A tyrosine on a helix of the bleomycin resistance protein marks the site considered here. Small alanines and a lysine share its helix, and the nearby loops carry prolines, aspartates and arginines. The binder is an antibody Fv, with a heavy and a light variable domain.

The target sequence is: MSSAFPGAVPEIPVADIEAAASYYEKCLGFTIDWVAREDGIAGISKGDCRMFLTNAAFREQYGNRAPILVWLNLDSNQEVDELHARWSASNARVVSPLESKPWKLREFTVADPDGNLLRVFHDFNRDE

The starting Fv is: VH: QVQLQESGPGLVKPSQTLSLTCSFSGFPLSDLGYGVGWIRQPSGKGLEWLAYIDFQGIKEYNPSLKSRLTISKDTSKNQVSLKITSVTAADTAVYFCAREVSFYFDYWGQGTLVTVSS VL: DIQMTQSTSSLSASVGDRVTITCRASQRISFMVAWYQQKPGKAVKLLIYYASILKSGVPSRFSGSGSGTDYTLTISSLQQEDFATYFCQQLDTTPWTFGQGTKLEIK

Folding the sequences together gives this model.
């Protein structure tokens, strides 16, 4: 058996499961894999990226949380730029523009309706 | 059990500042994803969105009125306030506050009438 | 600013009828459209949000649909308590504008 961890699944706190799932699907291109309405949790994915959306009732057992920031590491500057174009065309709420930072990250950030942030980036420090 | 109630002066003279307070219960404004917005309706007319403020303190204003509007919150008192400066007869309306959740308004107050008259 | 137009200001129908109220945006918008019911002396009530999601506790005879510029609210079998004024609202782009309203009168 592998000693490596499997990919992590971030828990994205939201107020309304149906509203959030709709935004991630329609604006960010995620697939809604399942919704457990009675439990206040839904599973979404985009390729190997999986996330859980949770409402306040679900989180009651674990304590309430502030909105979170998730970094999404893409394989190239071109992939970052292409995703920015796709998300902009589907009305994603870009809150930090696409740019190359002095610390050699090509990145942009979108927000969901609950204030959670997805920061898409590629570290090009060692690209050729 | 979510309830919102507006309070205001009823009558305001032209050029003065209109101050409105939304008092709410059944949710703390500090909870993730919630906000409070203001909407008004002149007698026999449609609804006009004015502003909102969310749980993080992010504010948005109707651009046509932005220079005259100020929205603020007091989370410890479960209150949101709206001020409108330099009022005219065109500001006569019923004023509503409503809870905003993920870009929709799910619970509304009953409204309070404000008349601008000399 | 995005104008939301409800072309019918008043509509009469009988109990049991299927009623459709339309709302047209002045330009293409996303699915963030809400429908509200307003009755005299009562708080405004949310019916539908995100164009098609039924608010919890709202009767299933209400439904919403639409995309792009054209959005509809449908009442599949009109009931006596459904006489009211109905408003659409877009929440795609500030200012979050409303339609003018459609007053539904029951014959």

All structures and binding changes described here are computed predictions, not experimental observations. Residues are numbered sequentially along each chain, not by an antibody scheme. Binder residues are marked heavy or light, and their partners belong to the target. Each mutant is made from, and compared with, the best design so far, called the reference.

The first mutation is heavy Phe103Trp, in CDR-H3, where the phenylalanine lies against target Arg93 and Pro113. Should it be adopted, the target is predicted to be held more tightly. The tryptophan keeps both partners and also reaches target Tyr23 and Asp112, so its larger ring system probably covers surface that the phenyl ring leaves open. This mutant becomes the reference.

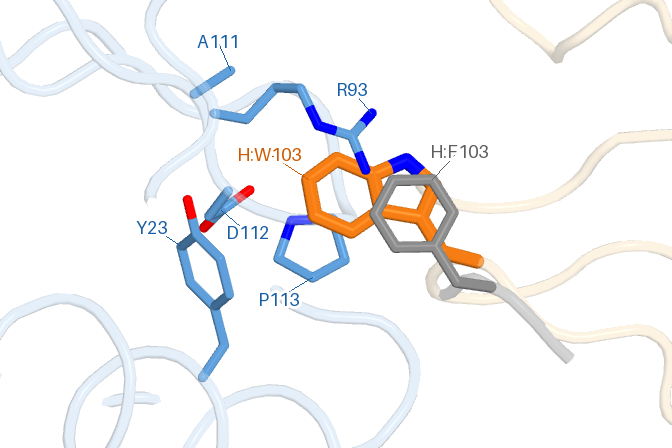
Heavy Phe103Trp is shown with the old side chain in gray, the new one in orange, and target Tyr23, Arg93, Asp112 and Pro113 in blue. The close-ups each come from a single predicted structure, whose polar contacts are dashed; some don't hold up in repeat predictions, and the text doesn't count them.

Heavy Trp103Tyr puts a phenol in place of the indole that touches target Tyr23, Arg93, Asp112 and Pro113. The binder bearing it is expected to stick far worse than the reference. No reliable bound structure emerges, so its contacts cannot be described, but the result suggests that aromatic character alone does not substitute for the indole. Tryptophan stays.

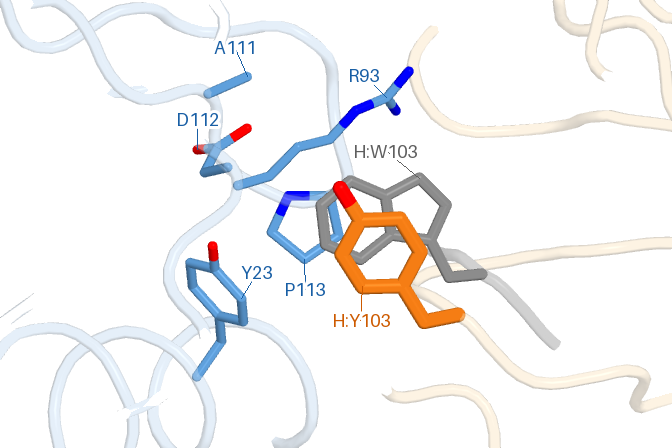
Heavy Trp103Tyr is shown among target Tyr23, Arg93, Asp112 and Pro113.

The next mutant combines heavy Gly33Ile with light Ser30Gln/Tyr49Lys. The glycine grazes target Ala15 and Asp114, the serine rests on Asn91, and the framework tyrosine lies against Asp16 and hydrogen bonds to it. Carrying these mutations, the binder is predicted to bind far worse than the reference, and its placement on the target is uncertain. Crowding at the glycine and loss of the tyrosine are both plausible causes, but they cannot be separated. None of the mutations is kept.

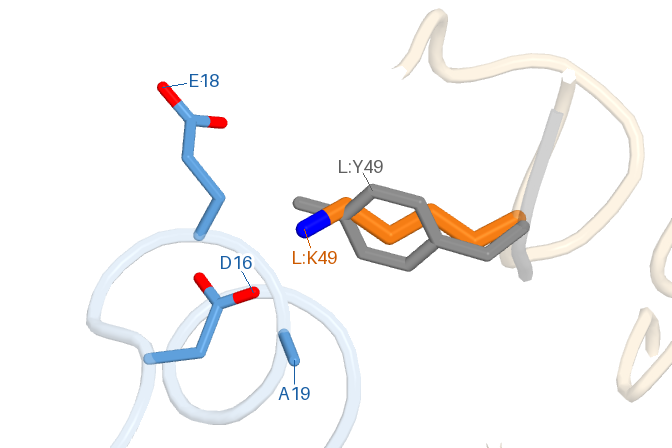
Light Tyr49Lys, laid onto the earlier design's pose, is shown near target Asp16, Glu18 and Ala19.

Heavy Leu32Val shortens a CDR-H1 side chain that contacts target Pro13, Val14, Ala66, Pro67 and Asp114. In this mutant, predicted recognition of the target is about the same. Valine gives up Val14 and Asp114 but meets Arg65. Meanwhile heavy Asp31 forms a salt bridge with that arginine, and heavy Tyr34 settles against target Ala15. Gains and losses appear to balance, and the reference is unchanged.

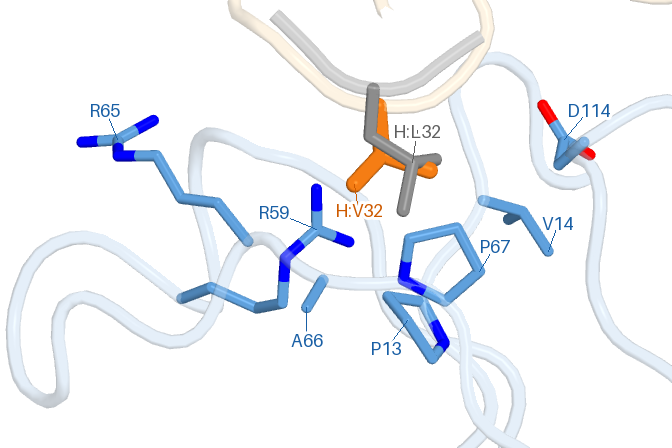
Heavy Leu32Val is shown with target Pro13, Val14, Arg65, Ala66, Pro67 and Asp114.

Light Ser52Asp alters a CDR-L2 serine that only brushes target Lys26. With this mutation in place, the target is expected to be held more tightly. The aspartate forms a salt bridge with the lysine, and this conversion of a marginal contact into a pairing of opposite charges is the likely source of the gain. The mutation is carried forward.

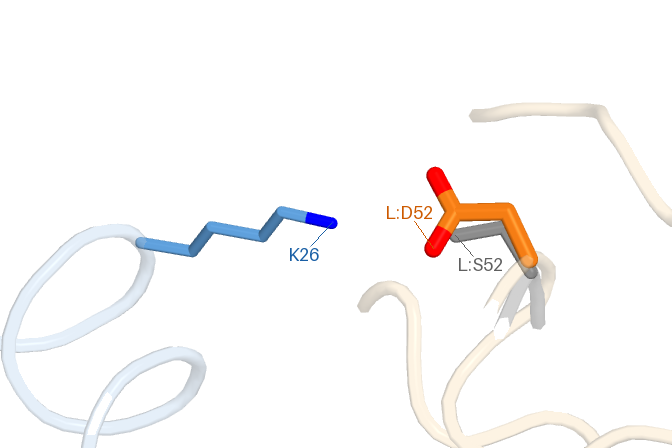
Light Ser52Asp is shown beside target Lys26.

Light Asp92Gln replaces a CDR-L3 aspartate that hydrogen bonds to target Asn91. The binder bearing it is predicted to stick far worse than the reference, and the complex cannot be modelled with confidence. Glutamine can also form hydrogen bonds, but it is longer and neutral, so the aspartate's reach, or its charge near target Arg93, may be what matters. The aspartate is retained.

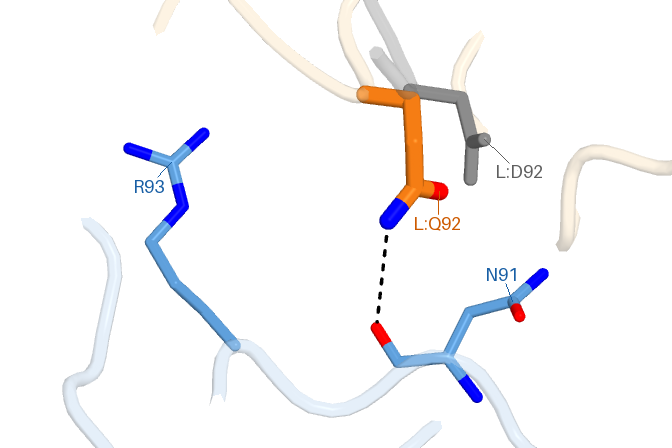
Light Asp92Gln is shown with target Asn91 and Arg93.

Light Tyr50Ala removes a CDR-L2 ring that lies on the target helix at Ala19 and Ser22. Carrying it, the binder is computed to bind far worse than the reference. Alanine makes only glancing contact with target Ser22 and Lys26, and heavy Tyr104 loses its hydrogen bond to Asp16. Heavy Ser102 gains a hydrogen bond to target Asp114 and light Phe31 meets Tyr23, but these evidently do not compensate. The ring probably both covers the helix and steadies neighboring contacts, and it stays.

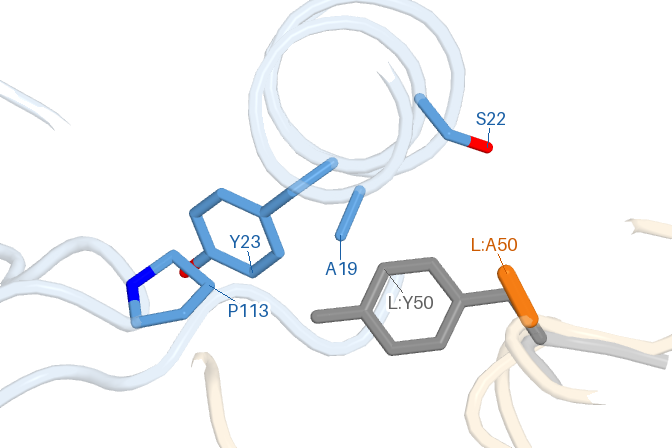
Light Tyr50Ala is shown against target Ala19, Ser22, Tyr23 and Pro113.

Heavy Pro28Ser/Leu32Val is next combined with light Met32Leu. The proline has no lasting target contact, the heavy leucine occupies the patch around target Pro13 and Pro67, and the methionine touches Tyr23. In this mutant, predicted recognition is better, and it becomes the reference.

The valine again trades target Val14 and Asp114 for Arg65, while neither heavy Ser28 nor light Leu32 steadily touches the target. Contacts along the helix shift: heavy Tyr104 meets Ala19, and light Phe31 and Tyr50 meet Tyr23. Light Tyr49 loses its hydrogen bond to target Asp16, and light Ile53 leaves Glu18. Better seating of the aromatic rings may explain the gain. Valine alone was neutral in an earlier background, and no single mutation can be given the credit.

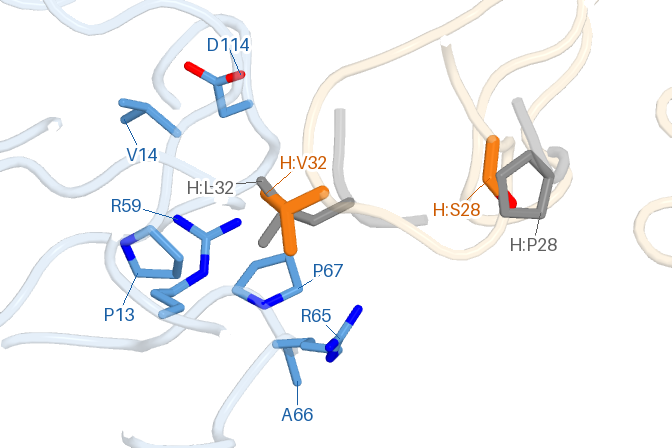
Heavy Pro28Ser/Leu32Val is shown with target Pro13, Val14, Arg65, Ala66 and Pro67.

Light Tyr49Phe removes the hydroxyl from a ring that now rests on target Ala19. Should it be adopted, the target is predicted to be held far more weakly. Phenylalanine still touches Ala19, so the local contact does not explain the result. Elsewhere, heavy Tyr104 loses its hydrogen bond to target Asp16, light Tyr50 leaves Ala19, and heavy Val32 leaves Ala66. The hydroxyl may help to organize the wider interface, and the tyrosine is kept.

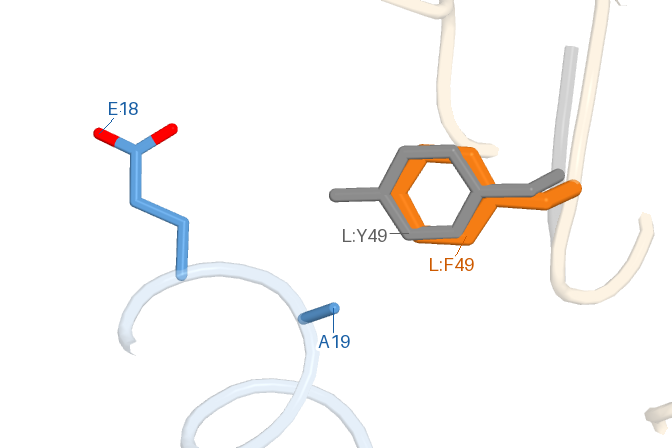
Light Tyr49Phe is shown beside target Glu18 and Ala19.

Another mutant joins heavy Phe55Leu/Ser102Asp to light Tyr49Trp. The CDR-H2 phenylalanine covers target Pro67 and Asp114, the serine skims Asp16, Ala19, Ala20, Pro113 and Asp114, and the tyrosine touches Ala19. The binder bearing all three is expected to stick far worse than the reference, and no dependable bound arrangement is found. A carboxylate placed between target aspartates could be repelled, although either ring replacement might also be responsible. The reference stands.

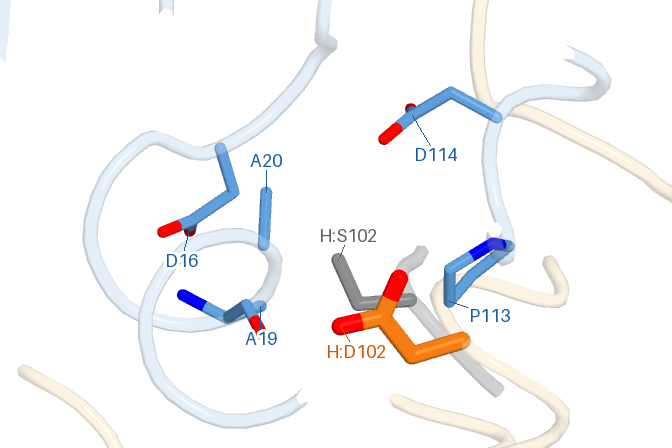
Heavy Ser102Asp is shown among target Asp16, Ala19, Ala20, Pro113 and Asp114.

Heavy Val32Asn puts an amide where valine contacts target Pro13, Arg65, Ala66 and Pro67. Carrying it, the binder is predicted to bind worse than the reference. Asparagine hydrogen bonds to the backbone of target Arg65 but loses Pro13, which both leucine and valine reach. This proline-rich patch seems to prefer an aliphatic group, perhaps because the new bond does not repay the cost of stripping water from an amide. Valine remains.

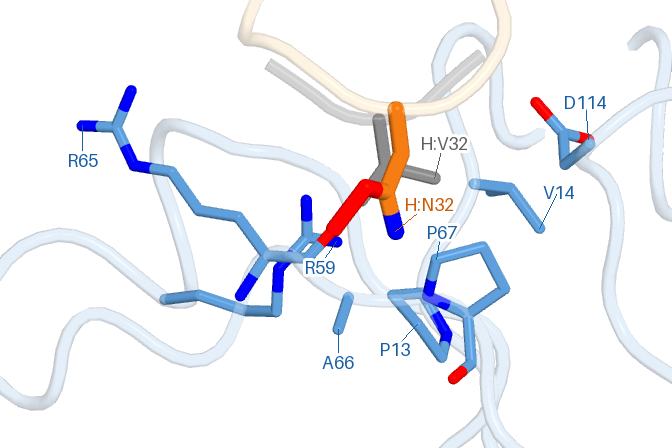
Heavy Val32Asn is shown with target Pro13, Arg65, Ala66 and Pro67.

Heavy Val101Phe enlarges a CDR-H3 residue that lies just within reach of target Ala15 and Asp16. In this mutant, computed recognition is far poorer. The binder cannot be placed reliably, so crowding by the ring is only a plausible explanation. Sparse contact need not mean that there is room to fill, and the mutation is dropped.

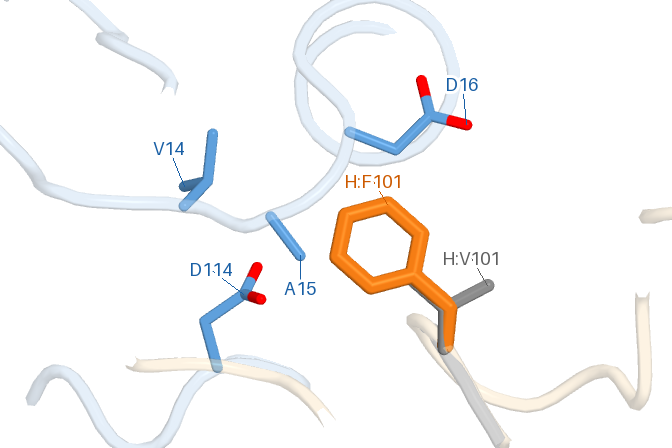
Heavy Val101Phe, laid onto the earlier design's pose, is shown near target Val14, Ala15, Asp16 and Asp114.

Heavy Val101Thr keeps the branched shape beside target Ala15 and Asp16 while exchanging a methyl for a hydroxyl. With this substitution, the target is expected to be held more weakly. Threonine makes the same faint contacts, which therefore do not explain the loss. Together with the phenylalanine result, this suggests a need for a side chain that is both compact and nonpolar. Valine is retained.

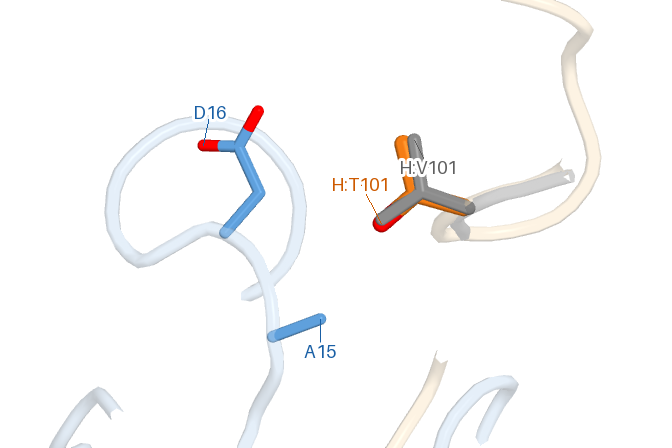
Heavy Val101Thr is shown beside target Ala15 and Asp16.

Light Ile53Glu introduces a charge where the CDR-L2 isoleucine now leans on target Lys26. The binder bearing it is predicted to stick worse than the reference. Glutamate keeps that contact, forms a salt bridge with the lysine and hydrogen bonds to target Ser22, so the contacts alone would suggest a gain. Light Asp52 already pairs with this lysine, however, and an adjacent carboxylate may cost more in repulsion and desolvation than it returns. Isoleucine stays.

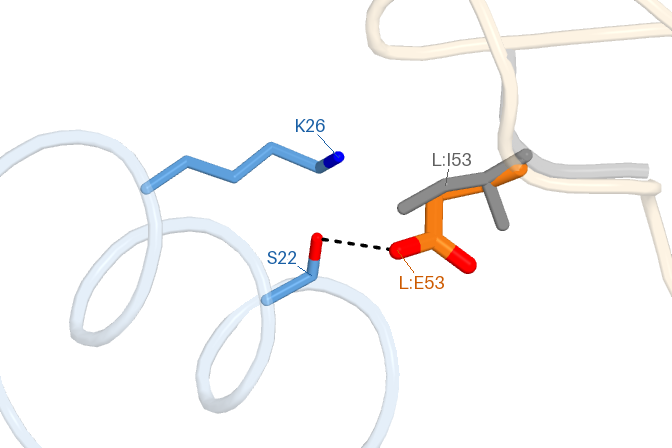
Light Ile53Glu is shown with target Ser22 and Lys26.

Heavy Trp103Tyr is now made in the current reference, where the indole still contacts target Tyr23, Arg93, Asp112 and Pro113. Carrying it, the binder is again predicted to bind far worse. This time a bound structure is available: tyrosine touches target Tyr23 and Pro113 and hydrogen bonds to Arg93, but no longer lies against Arg93 or Asp112. As with phenylalanine, a single ring appears too small for this surface. The reference is unchanged.

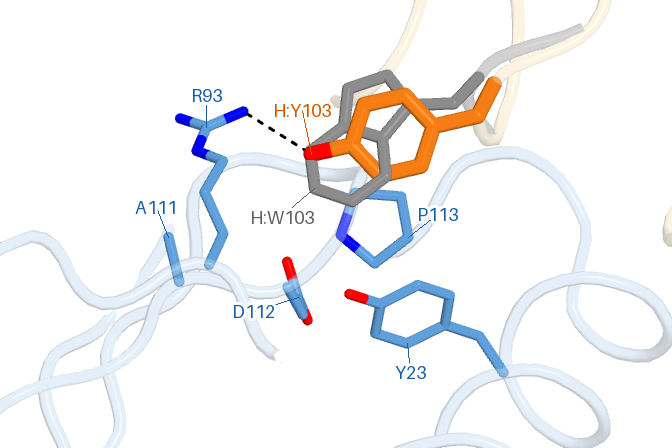
Heavy Trp103Tyr is shown with target Tyr23, Arg93, Ala111, Asp112 and Pro113.

Heavy Gly33Asn/Val101Lys/Ser102Phe enlarges three residues that make only slight contact around target Ala15, Asp16 and Asp114. In this mutant, predicted recognition is far poorer. The binder sits differently, with the asparagine hydrogen bonded to the backbone of target Gly115 and the lysine grazing Pro113. The phenylalanine covers target Tyr23, Arg93, Ala111, Asp112 and Pro113, much of the surface that heavy Trp103 occupies in the reference. The added bulk may force this shift, though no one mutation can be blamed, and none is kept.

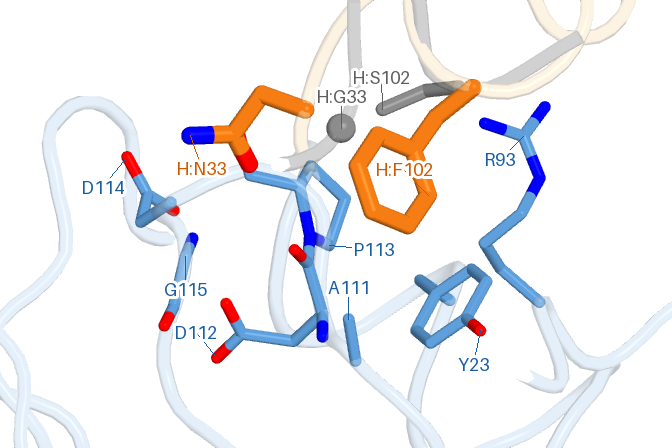
Heavy Gly33Asn/Ser102Phe is shown with the old binder laid onto the new pose, near target Tyr23, Arg93, Pro113, Asp114 and Gly115.

The best design of the series carries heavy Pro28Ser/Leu32Val/Phe103Trp and light Met32Leu/Ser52Asp. It is predicted to bind far better than the starting Fv, and its interface is modelled with confidence.

Its sequence is: VH: QVQLQESGPGLVKPSQTLSLTCSFSGFSLSDVGYGVGWIRQPSGKGLEWLAYIDFQGIKEYNPSLKSRLTISKDTSKNQVSLKITSVTAADTAVYFCAREVSWYFDYWGQGTLVTVSS VL: DIQMTQSTSSLSASVGDRVTITCRASQRISFLVAWYQQKPGKAVKLLIYYADILKSGVPSRFSGSGSGTDYTLTISSLQQEDFATYFCQQLDTTPWTFGQGTKLEIK

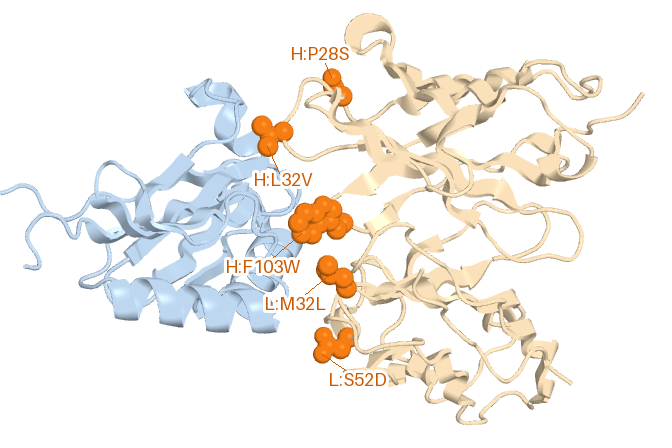
The whole final complex is shown with the target in pale blue, the binder in pale orange, and the side chains that differ from the start as orange spheres.

Against this target, the predictions favor a broad aromatic surface supported by a few well-placed acids. Heavy position 103 calls for tryptophan, spanning target Tyr23, Arg93, Asp112 and Pro113. Light Phe31, Tyr49 and Tyr50 line the target helix together with heavy Tyr104, which also hydrogen bonds to Asp16. The patch around target Pro13 and Pro67 suits valine or leucine at heavy position 32, with heavy Phe55 alongside. Among the acids, light Asp52 pairs with target Lys26 and light Asp92 hydrogen bonds to Asn91. Heavy Asp31 pairs with target Arg65, although no mutant tests it.

The predictions disfavor a smaller ring at heavy position 103, loss of the ring of light Tyr50 or the hydroxyl of light Tyr49, and glutamine in place of light Asp92. They also disfavor bulk at heavy position 101, and possibly at heavy positions 33 and 102, which change only in combination. Heavy Val32, heavy Val101 and light Ile53 are best left nonpolar, since the polar replacements tried there lower predicted binding even when they add a hydrogen bond or a salt bridge.